Target, a bacterial hemerythrin HHE cation binding region: MKRCPALRNLSNEHHQGLVLAKRAKRAAGTEDAQRVWQEIRDRFAAELEPHFRAEENGLLPALERIGKAGLVQQTLDEHTELRRLVGENSAPAMTGFAELLERHIRFEERELFETAQQELSPAELDKLAH

Starting nanobody (VHH): QVQLQESGGGLVQAGGSLRLSCAASGTTVSSNNMGWYRQAPGKQREWVAGITFYGRIRYADFVKGRFTISRDNAKNTVFLQMNSLKPEDTAVYYCNRNAYIDGGDPDPWGKGTQVTVSS

A model of the two together, with the target as the first chain:
């Protein structure tokens, strides 16, 4: 609930990401699956890819500088897998994407953003706000 | 109730091999990130290896190809195959959920399994 201003936009984008994960879970195995998966793949390119790049270019380097290499590597590993899954037009990729995206967002909120908010200086956090 | 039971430790000569097992109940290993830590007497617990629920594997640098993590979904078990064992591998080994990589948020620790490597 009390996300600092520097991370608030990224955290708000996580709400939209959870909506995408829920849509993927509900559509999997239904007659709408292929249509919904294509819509999700398009929204990934438009919304989640810029979100991942913002984290990769700002937040993750900042956390690396303060010794949080493990959290950084987990984030990068999960971004890599999500990019791989979204590039596949298949039912297993849709199901795997939905599961991983939800877990990834919860990991970022509960561990990555929480650590960043507690341990990065206000100056470092201000640099992330853009 | 989730329980993880480590086994397979023992006394082995340097250069030998052991296979550790982590049997799970109350959860499935295939739906969790899983990993191994170890703790030698007087030292801090250190991460050894991990596997994500989607199959990505990572090892600590000191492993250097000697250990292999794997899982058997039918047995609901995670394994650590340890080859070319050295005396400095002597420790209690623990498995845990959420232990894919160092710095995760694992569950409370179990009793572990003792590995002793003699010269």
């Amino acid at each position: 609930m009390k996300r600092c201003p520097a991370l608030r936009n990224l955290s708000n984008e996580h709400h939209q990401g959870l909506v995408l994960a829920k849509r993927a879970k509900r559509a999997a195995g239904t007659e709408d699956a292929q249509r919904v998966w294509q819509e999700i793949r398009d929204r990934f390119a438009a919304e989640l890819e810029p979100h991942f790049r913002a984290e990769e270019n700002g937040l993750l380097p900042a956390l690396e500088r303060i010794g949080k290499a493990g959290l950084v590597q987990q984030t990068l590993d999960e971004h890599t897998e999500l990019r791989r899954l979204v590039g596949e037009n298949s039912a297993p990729a849709m199901t795997g994407f939905a599961e991983l995206l939800e877990r990834h967002i919860r990991f970022e909120e509960r561990e990555l953003f929480e650590t960043a908010q507690q341990e990065l200086s206000p100056a470092e956090l201000d640099k992330l706000a853009h | 109730q989730v329980q993880l039971q480590e086994s397979g430790g023992g006394l082995v000569q340097a250069g030998g091999s052991l296979r550790l097992s982590c049997a799970a109940s109350g959860t499935t290993v295939s739906s969790n990130n899983m990993g191994w830590y170890r703790q030698a007497p007087g030292k801090q617990r250190e991460w050894v290896a991990g596997i994500t629920f989607y199959g990505r594997i990572r090892y600590a640098d000191f492993v250097k190809g000697r250990f292999t993590i794997s899982r058997d979904n039918a047995k609901n078990t995670v394994f650590l195959q340890m080859n070319s064992l050295k005396p400095e591998d002597t420790a209690v080994y623990y498995c845990n959920r959420n232990a894919y990589i160092d710095g995760g948020d694992p569950d409370p620790w179990g009793k572990g399994t003792q590995v002793t490597v003699s010269s």

The site is mostly helical, covering target residues 67 to 81 and a second patch at E99, L100 and R103. It is largely polar, with the acidic D77 near its centre. Numbering runs sequentially along each chain, without an antibody scheme. All structures and binding effects here are computed, and none is measured.

## Variant 1: positions 31 and 54

Mutating the binder's S to A at position 31 and Y to F at position 54 makes predicted binding much weaker. In the start, S31 in CDR1 hydrogen-bonds through its backbone to target R103, and Y54 in CDR2 lies against target E81 and L100. Each mutation removes a hydroxyl, but their effects can't be separated. With no reliable pose to supply new contacts, the start remains the working design.

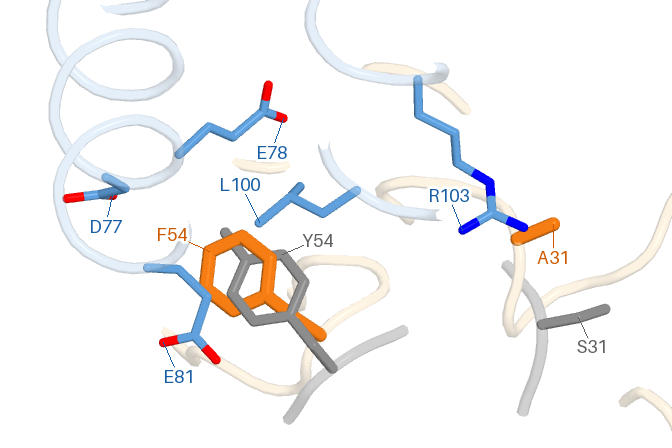
Y54F and S31A near target E81, L100 and R103, with old side chains gray, new ones orange and target residues blue. In every panel, a dashed line is a polar contact in that particular model; the description keeps to bonds found in a majority of the models.

## Variant 2: position 100

With Y to F at position 100, the variant scores far below the working design. This CDR3 tyrosine hydrogen-bonds to target D77. Phenylalanine keeps the ring but lacks the hydroxyl, and the docking becomes uncertain, suggesting that the bond helps anchor the loop.

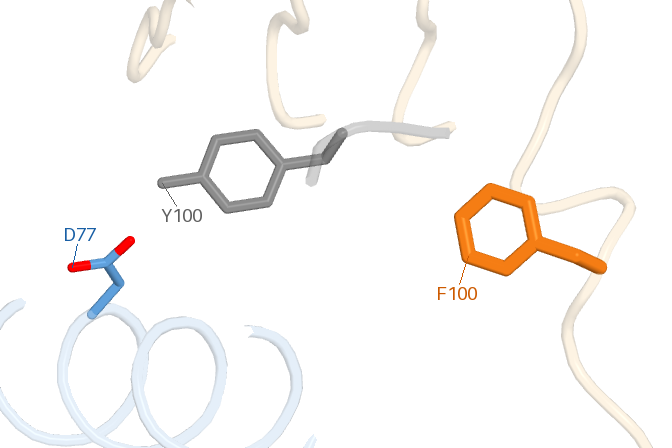
Y100F beside target D77, overlaid on the earlier pose.

## Variant 3: position 32

Predicted affinity decreases sharply with N to I at position 32. Binder N32 only grazes target R103, so its contacts don't explain why the model can no longer place the nanobody. A branched, nonpolar side chain may disturb CDR1 itself.

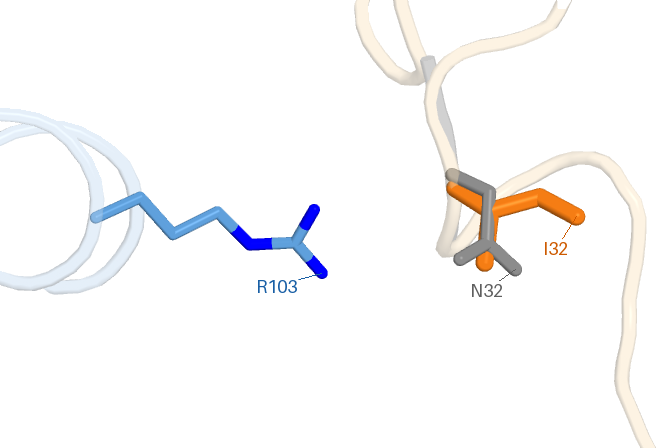
N32I near target R103, superposed on the earlier pose.

## Variant 4: position 58

R to V at position 58 is predicted to bind far more weakly. This CDR2 arginine rests on target Q73 and forms a salt bridge with target D77. Valine has neither the reach nor the charge, which probably accounts for the lack of a dependable pose.

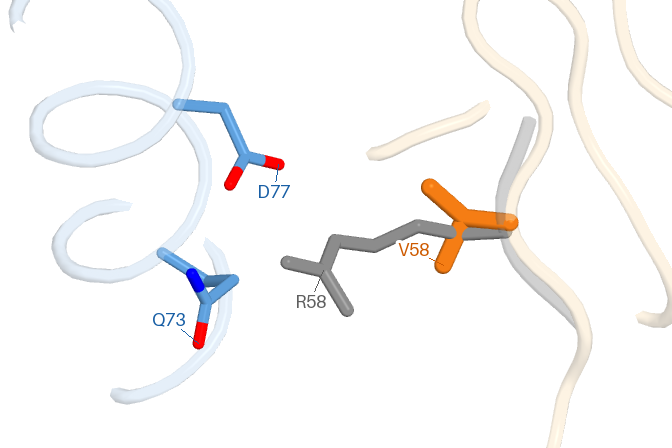
R58V with target Q73 and D77, shown on the earlier pose.

## Variant 5: positions 101 and 102

The modelled interface deteriorates badly with I to S at position 101 and D to E at position 102. In CDR3, I101 sits against target Q73, while D102 brushes target G70. Shrinking one and lengthening the other leaves no clear binding mode, and either could be responsible.

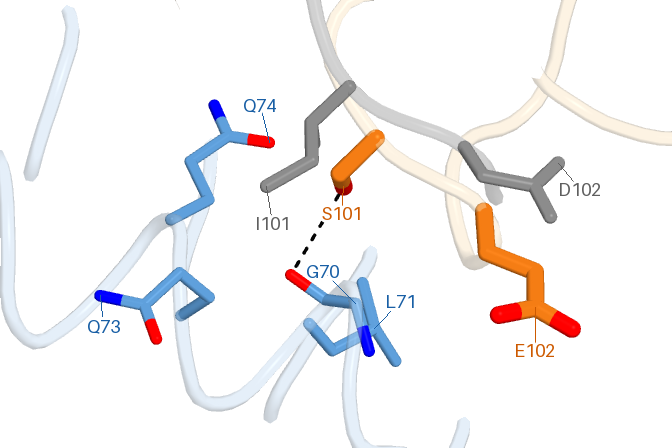
I101S and D102E near target G70, L71, Q73 and Q74.

## Variant 6: position 103

After G to M at position 103, predicted binding is much weaker. The binder's glycine makes only glancing contact with target L71 and E111. Methionine may crowd that space or restrict the CDR3 backbone, though the modelled complex is too uncertain to say.

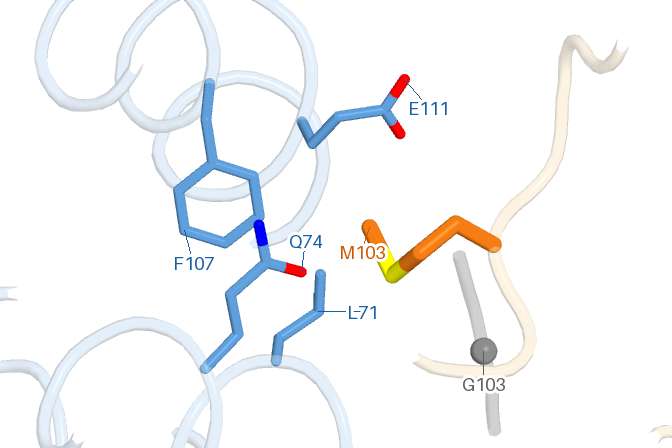
G103M near target L71, Q74, F107 and E111.

## Variant 7: positions 53 and 105

Combining F to V at position 53 with D to S at position 105 scores far below the working design. F53 in CDR2 covers target E99, L100 and R103, while D105 in CDR3 sits near the like-charged target E111. Serine should ease that repulsion, so the lost ring is the likelier reason the pose dissolves, though neither mutation is isolated.

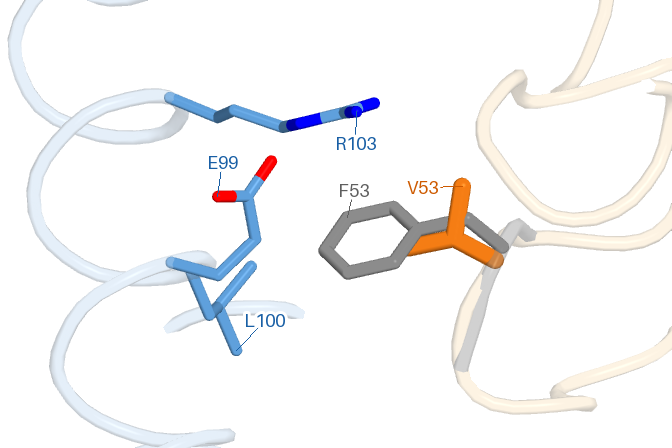
F53V against target E99, L100 and R103, overlaid on the earlier pose.

## Variant 8: position 53

On its own, F to D at position 53 greatly decreases predicted affinity. The ring gives way to a short carboxylate facing the target's nonpolar L100 and acidic E99, and no convincing complex emerges. Like the valine variant, this suggests a need for broad nonpolar surface.

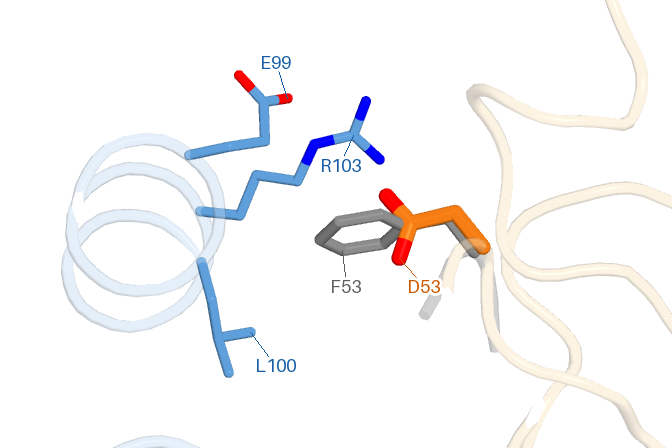
F53D facing target E99, L100 and R103, placed on the earlier pose.

## Variant 9: positions 100 and 102

With Y to S at position 100 and D to S at position 102, the nanobody is predicted to bind much more weakly. Serine has a hydroxyl but is probably too short to reproduce Y100's bond to target D77. Binder D102, lightly touching target G70, changes too, so the unresolved docking can't be pinned on one position.

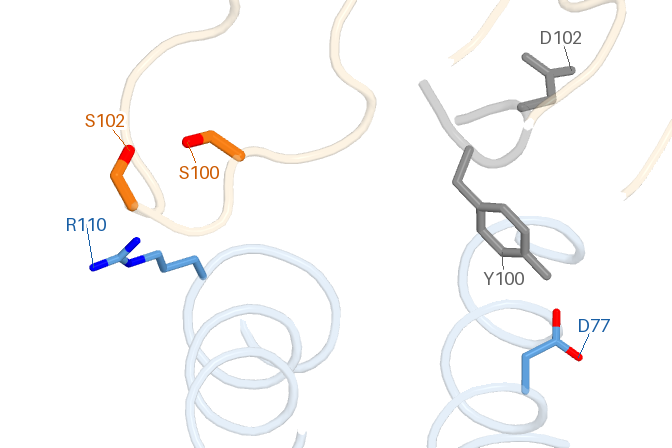
Y100S and D102S with target D77 and R110, superposed on the earlier pose.

## Variant 10: position 105

D to P at position 105 makes predicted binding much stronger. The aspartate holds a negative charge close to target E111, whereas proline is neutral and just skims it. Elsewhere, binder Y100 now rests on target Q73 and D77, binder Y54 gains contact with target E78, and binder I101 leaves Q73. Relieved repulsion and a stiffer CDR3 could both contribute. This becomes the working design.

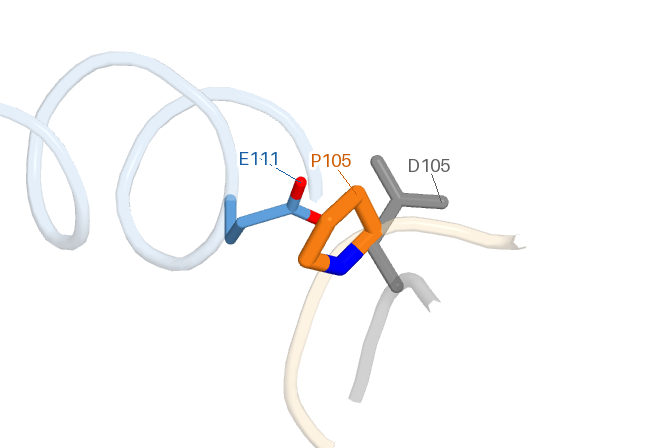
D105P beside target E111.

## Variant 11: positions 103 and 105

Predicted affinity falls steeply with G to L at position 103 and P to D at position 105. Binder G103 now lies lightly against target G70, L71 and Q74. The pair adds bulk there and restores the acid that sat near target E111. Either could explain the loss of a defined pose, and P105 stays.

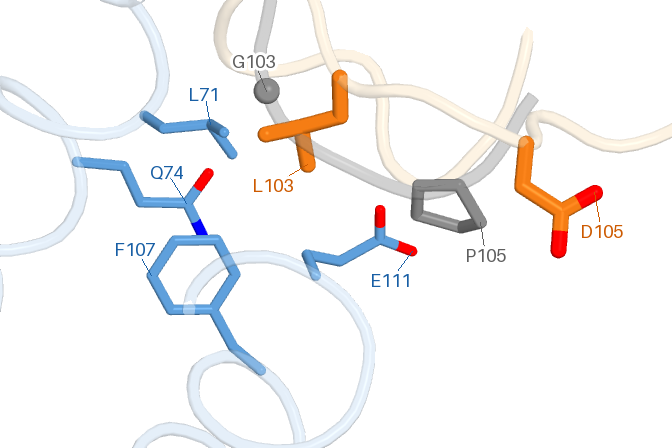
G103L and P105D near target L71, Q74, F107 and E111.

## Variant 12: positions 54 and 103

Y to R at position 54, together with G to S at position 103, scores far below the working design. Binder Y54 spans target E78, E81 and L100. Arginine might seem suited to those acids, but it gives up the ring, while serine constrains the CDR3 glycine site. The model settles on no placement, and the cause remains ambiguous.

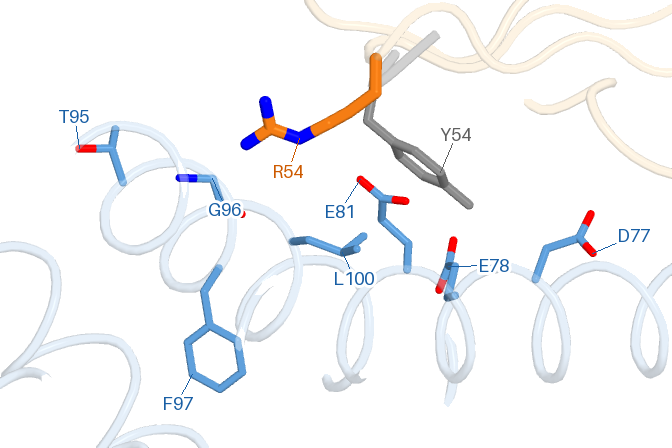
Y54R near target D77, E78, E81 and L100, overlaid on the earlier pose.

## Variant 13: positions 56 and 104

The modelled interface improves with R to Y at position 56 and G to E at position 104. R56 in CDR2 touches target D77 and forms a salt bridge with it. Tyrosine gives up the bridge but lies across target D77, T80 and E81, hydrogen-bonding to E81. Binder G104 grazes target L71 and E111, whereas E104 makes no lasting contact. Binder D102 also gains a hydrogen bond to the backbone of target A69.

The tyrosine's wider footprint is a plausible cause, but E104 may help by reshaping CDR3. Both mutations enter the working design.

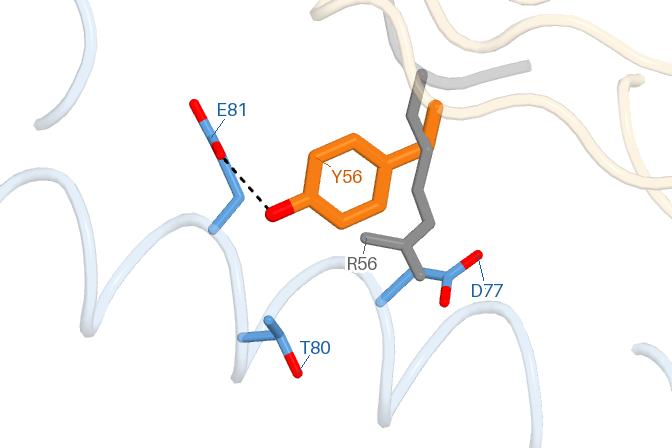
R56Y with target D77, T80 and E81.

## Variant 14: positions 54 and 58

Predicted binding is far weaker with Y to K at position 54 and R to W at position 58. Lysine replaces the ring lying on target E78, E81 and L100. Tryptophan might still cover target Q73 but cannot keep the salt bridge to target D77. Either loss could be why no trustworthy pose remains.

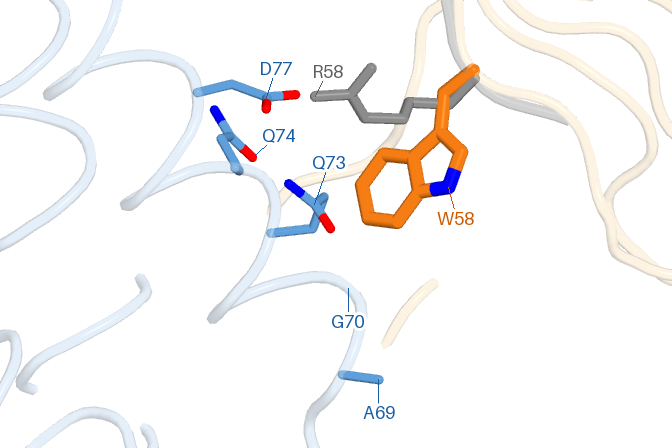
R58W near target Q73, Q74 and D77, shown on the earlier pose.

## Variant 15: position 31

S to H at position 31 decreases predicted affinity by a wide margin. Binder S31 bonds to target R103 through its backbone, which histidine retains, so the contact alone doesn't explain the uncertain docking. Serine's side chain may help position CDR1.

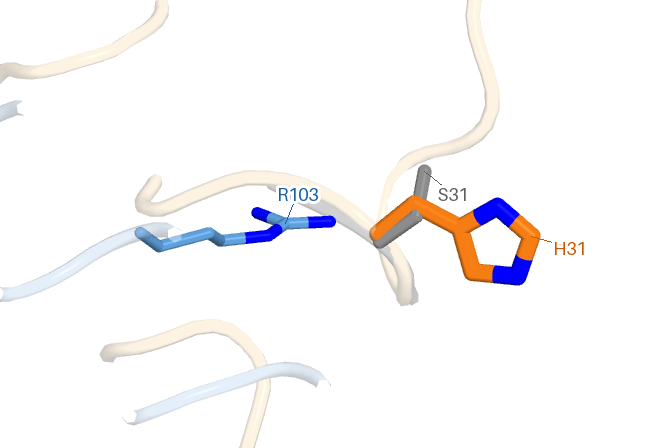
S31H beside target R103, superposed on the earlier pose.

## Variant 16: positions 101 and 102

With I to Q at position 101 and D to E at position 102, the variant scores far below the working design. Binder I101 now only brushes target A69 and G70. Binder D102 nestles against target K68 and G70, hydrogen-bonding to the backbone of A69, G70 and L71. An extra methylene could misalign those bonds and unsettle the pose, although glutamine may share the blame.

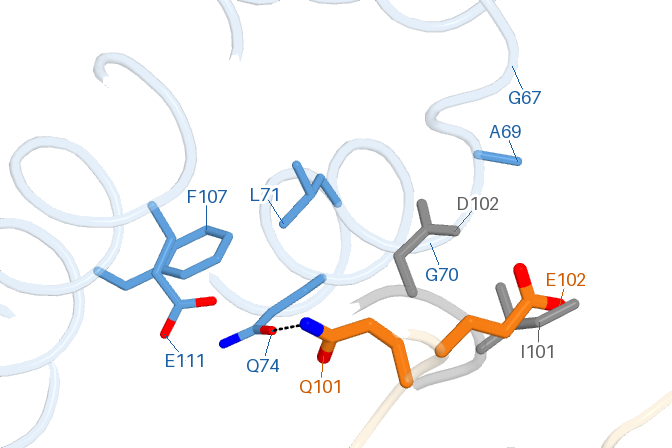
I101Q and D102E near target G67, A69, G70 and L71.

## What the predictions favor

The best design is variant 13, which carries Y56, E104 and P105. It has a confidently modelled interface and is predicted to bind far more tightly than the start.

Final sequence: QVQLQESGGGLVQAGGSLRLSCAASGTTVSSNNMGWYRQAPGKQREWVAGITFYGYIRYADFVKGRFTISRDNAKNTVFLQMNSLKPEDTAVYYCNRNAYIDGEPPDPWGKGTQVTVSS

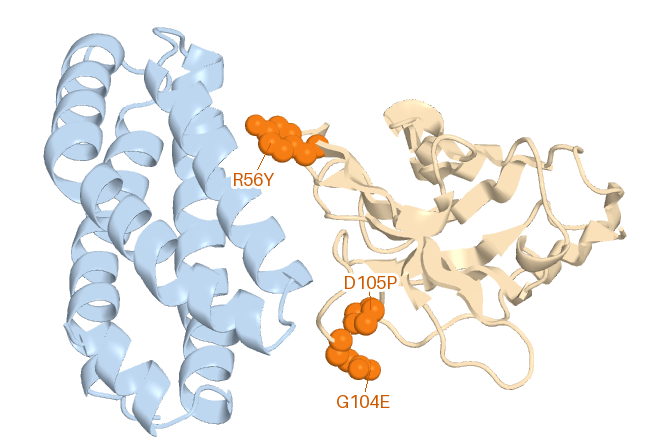
The final complex, with the target pale blue, the binder pale orange and side chains that differ from the start as orange spheres.

The predictions favor aromatic side chains along this polar helical face. In CDR2, F53 covers the patch around target L100, Y54 reaches target E78 and E81, and Y56 hydrogen-bonds to E81. Target D77 is best served by a salt bridge from binder R58 and a hydrogen bond from binder Y100, where both length and hydroxyl appear to matter.

At the edges, the models favor a short acid at binder position 102, bonding to the target backbone from A69 to L71, and neutral proline at binder position 105. They also favor keeping the binder's S31, N32 and G103. The evidence for Y54, Y56, I101, D102 and E104 is less direct, since those positions change only in pairs.

The changes to avoid in the binder are replacing the ring at 53, removing the hydroxyl at 100 or the positive charge at 58, adding bulk at 31 or 103, and placing an acid at 105, next to target E111.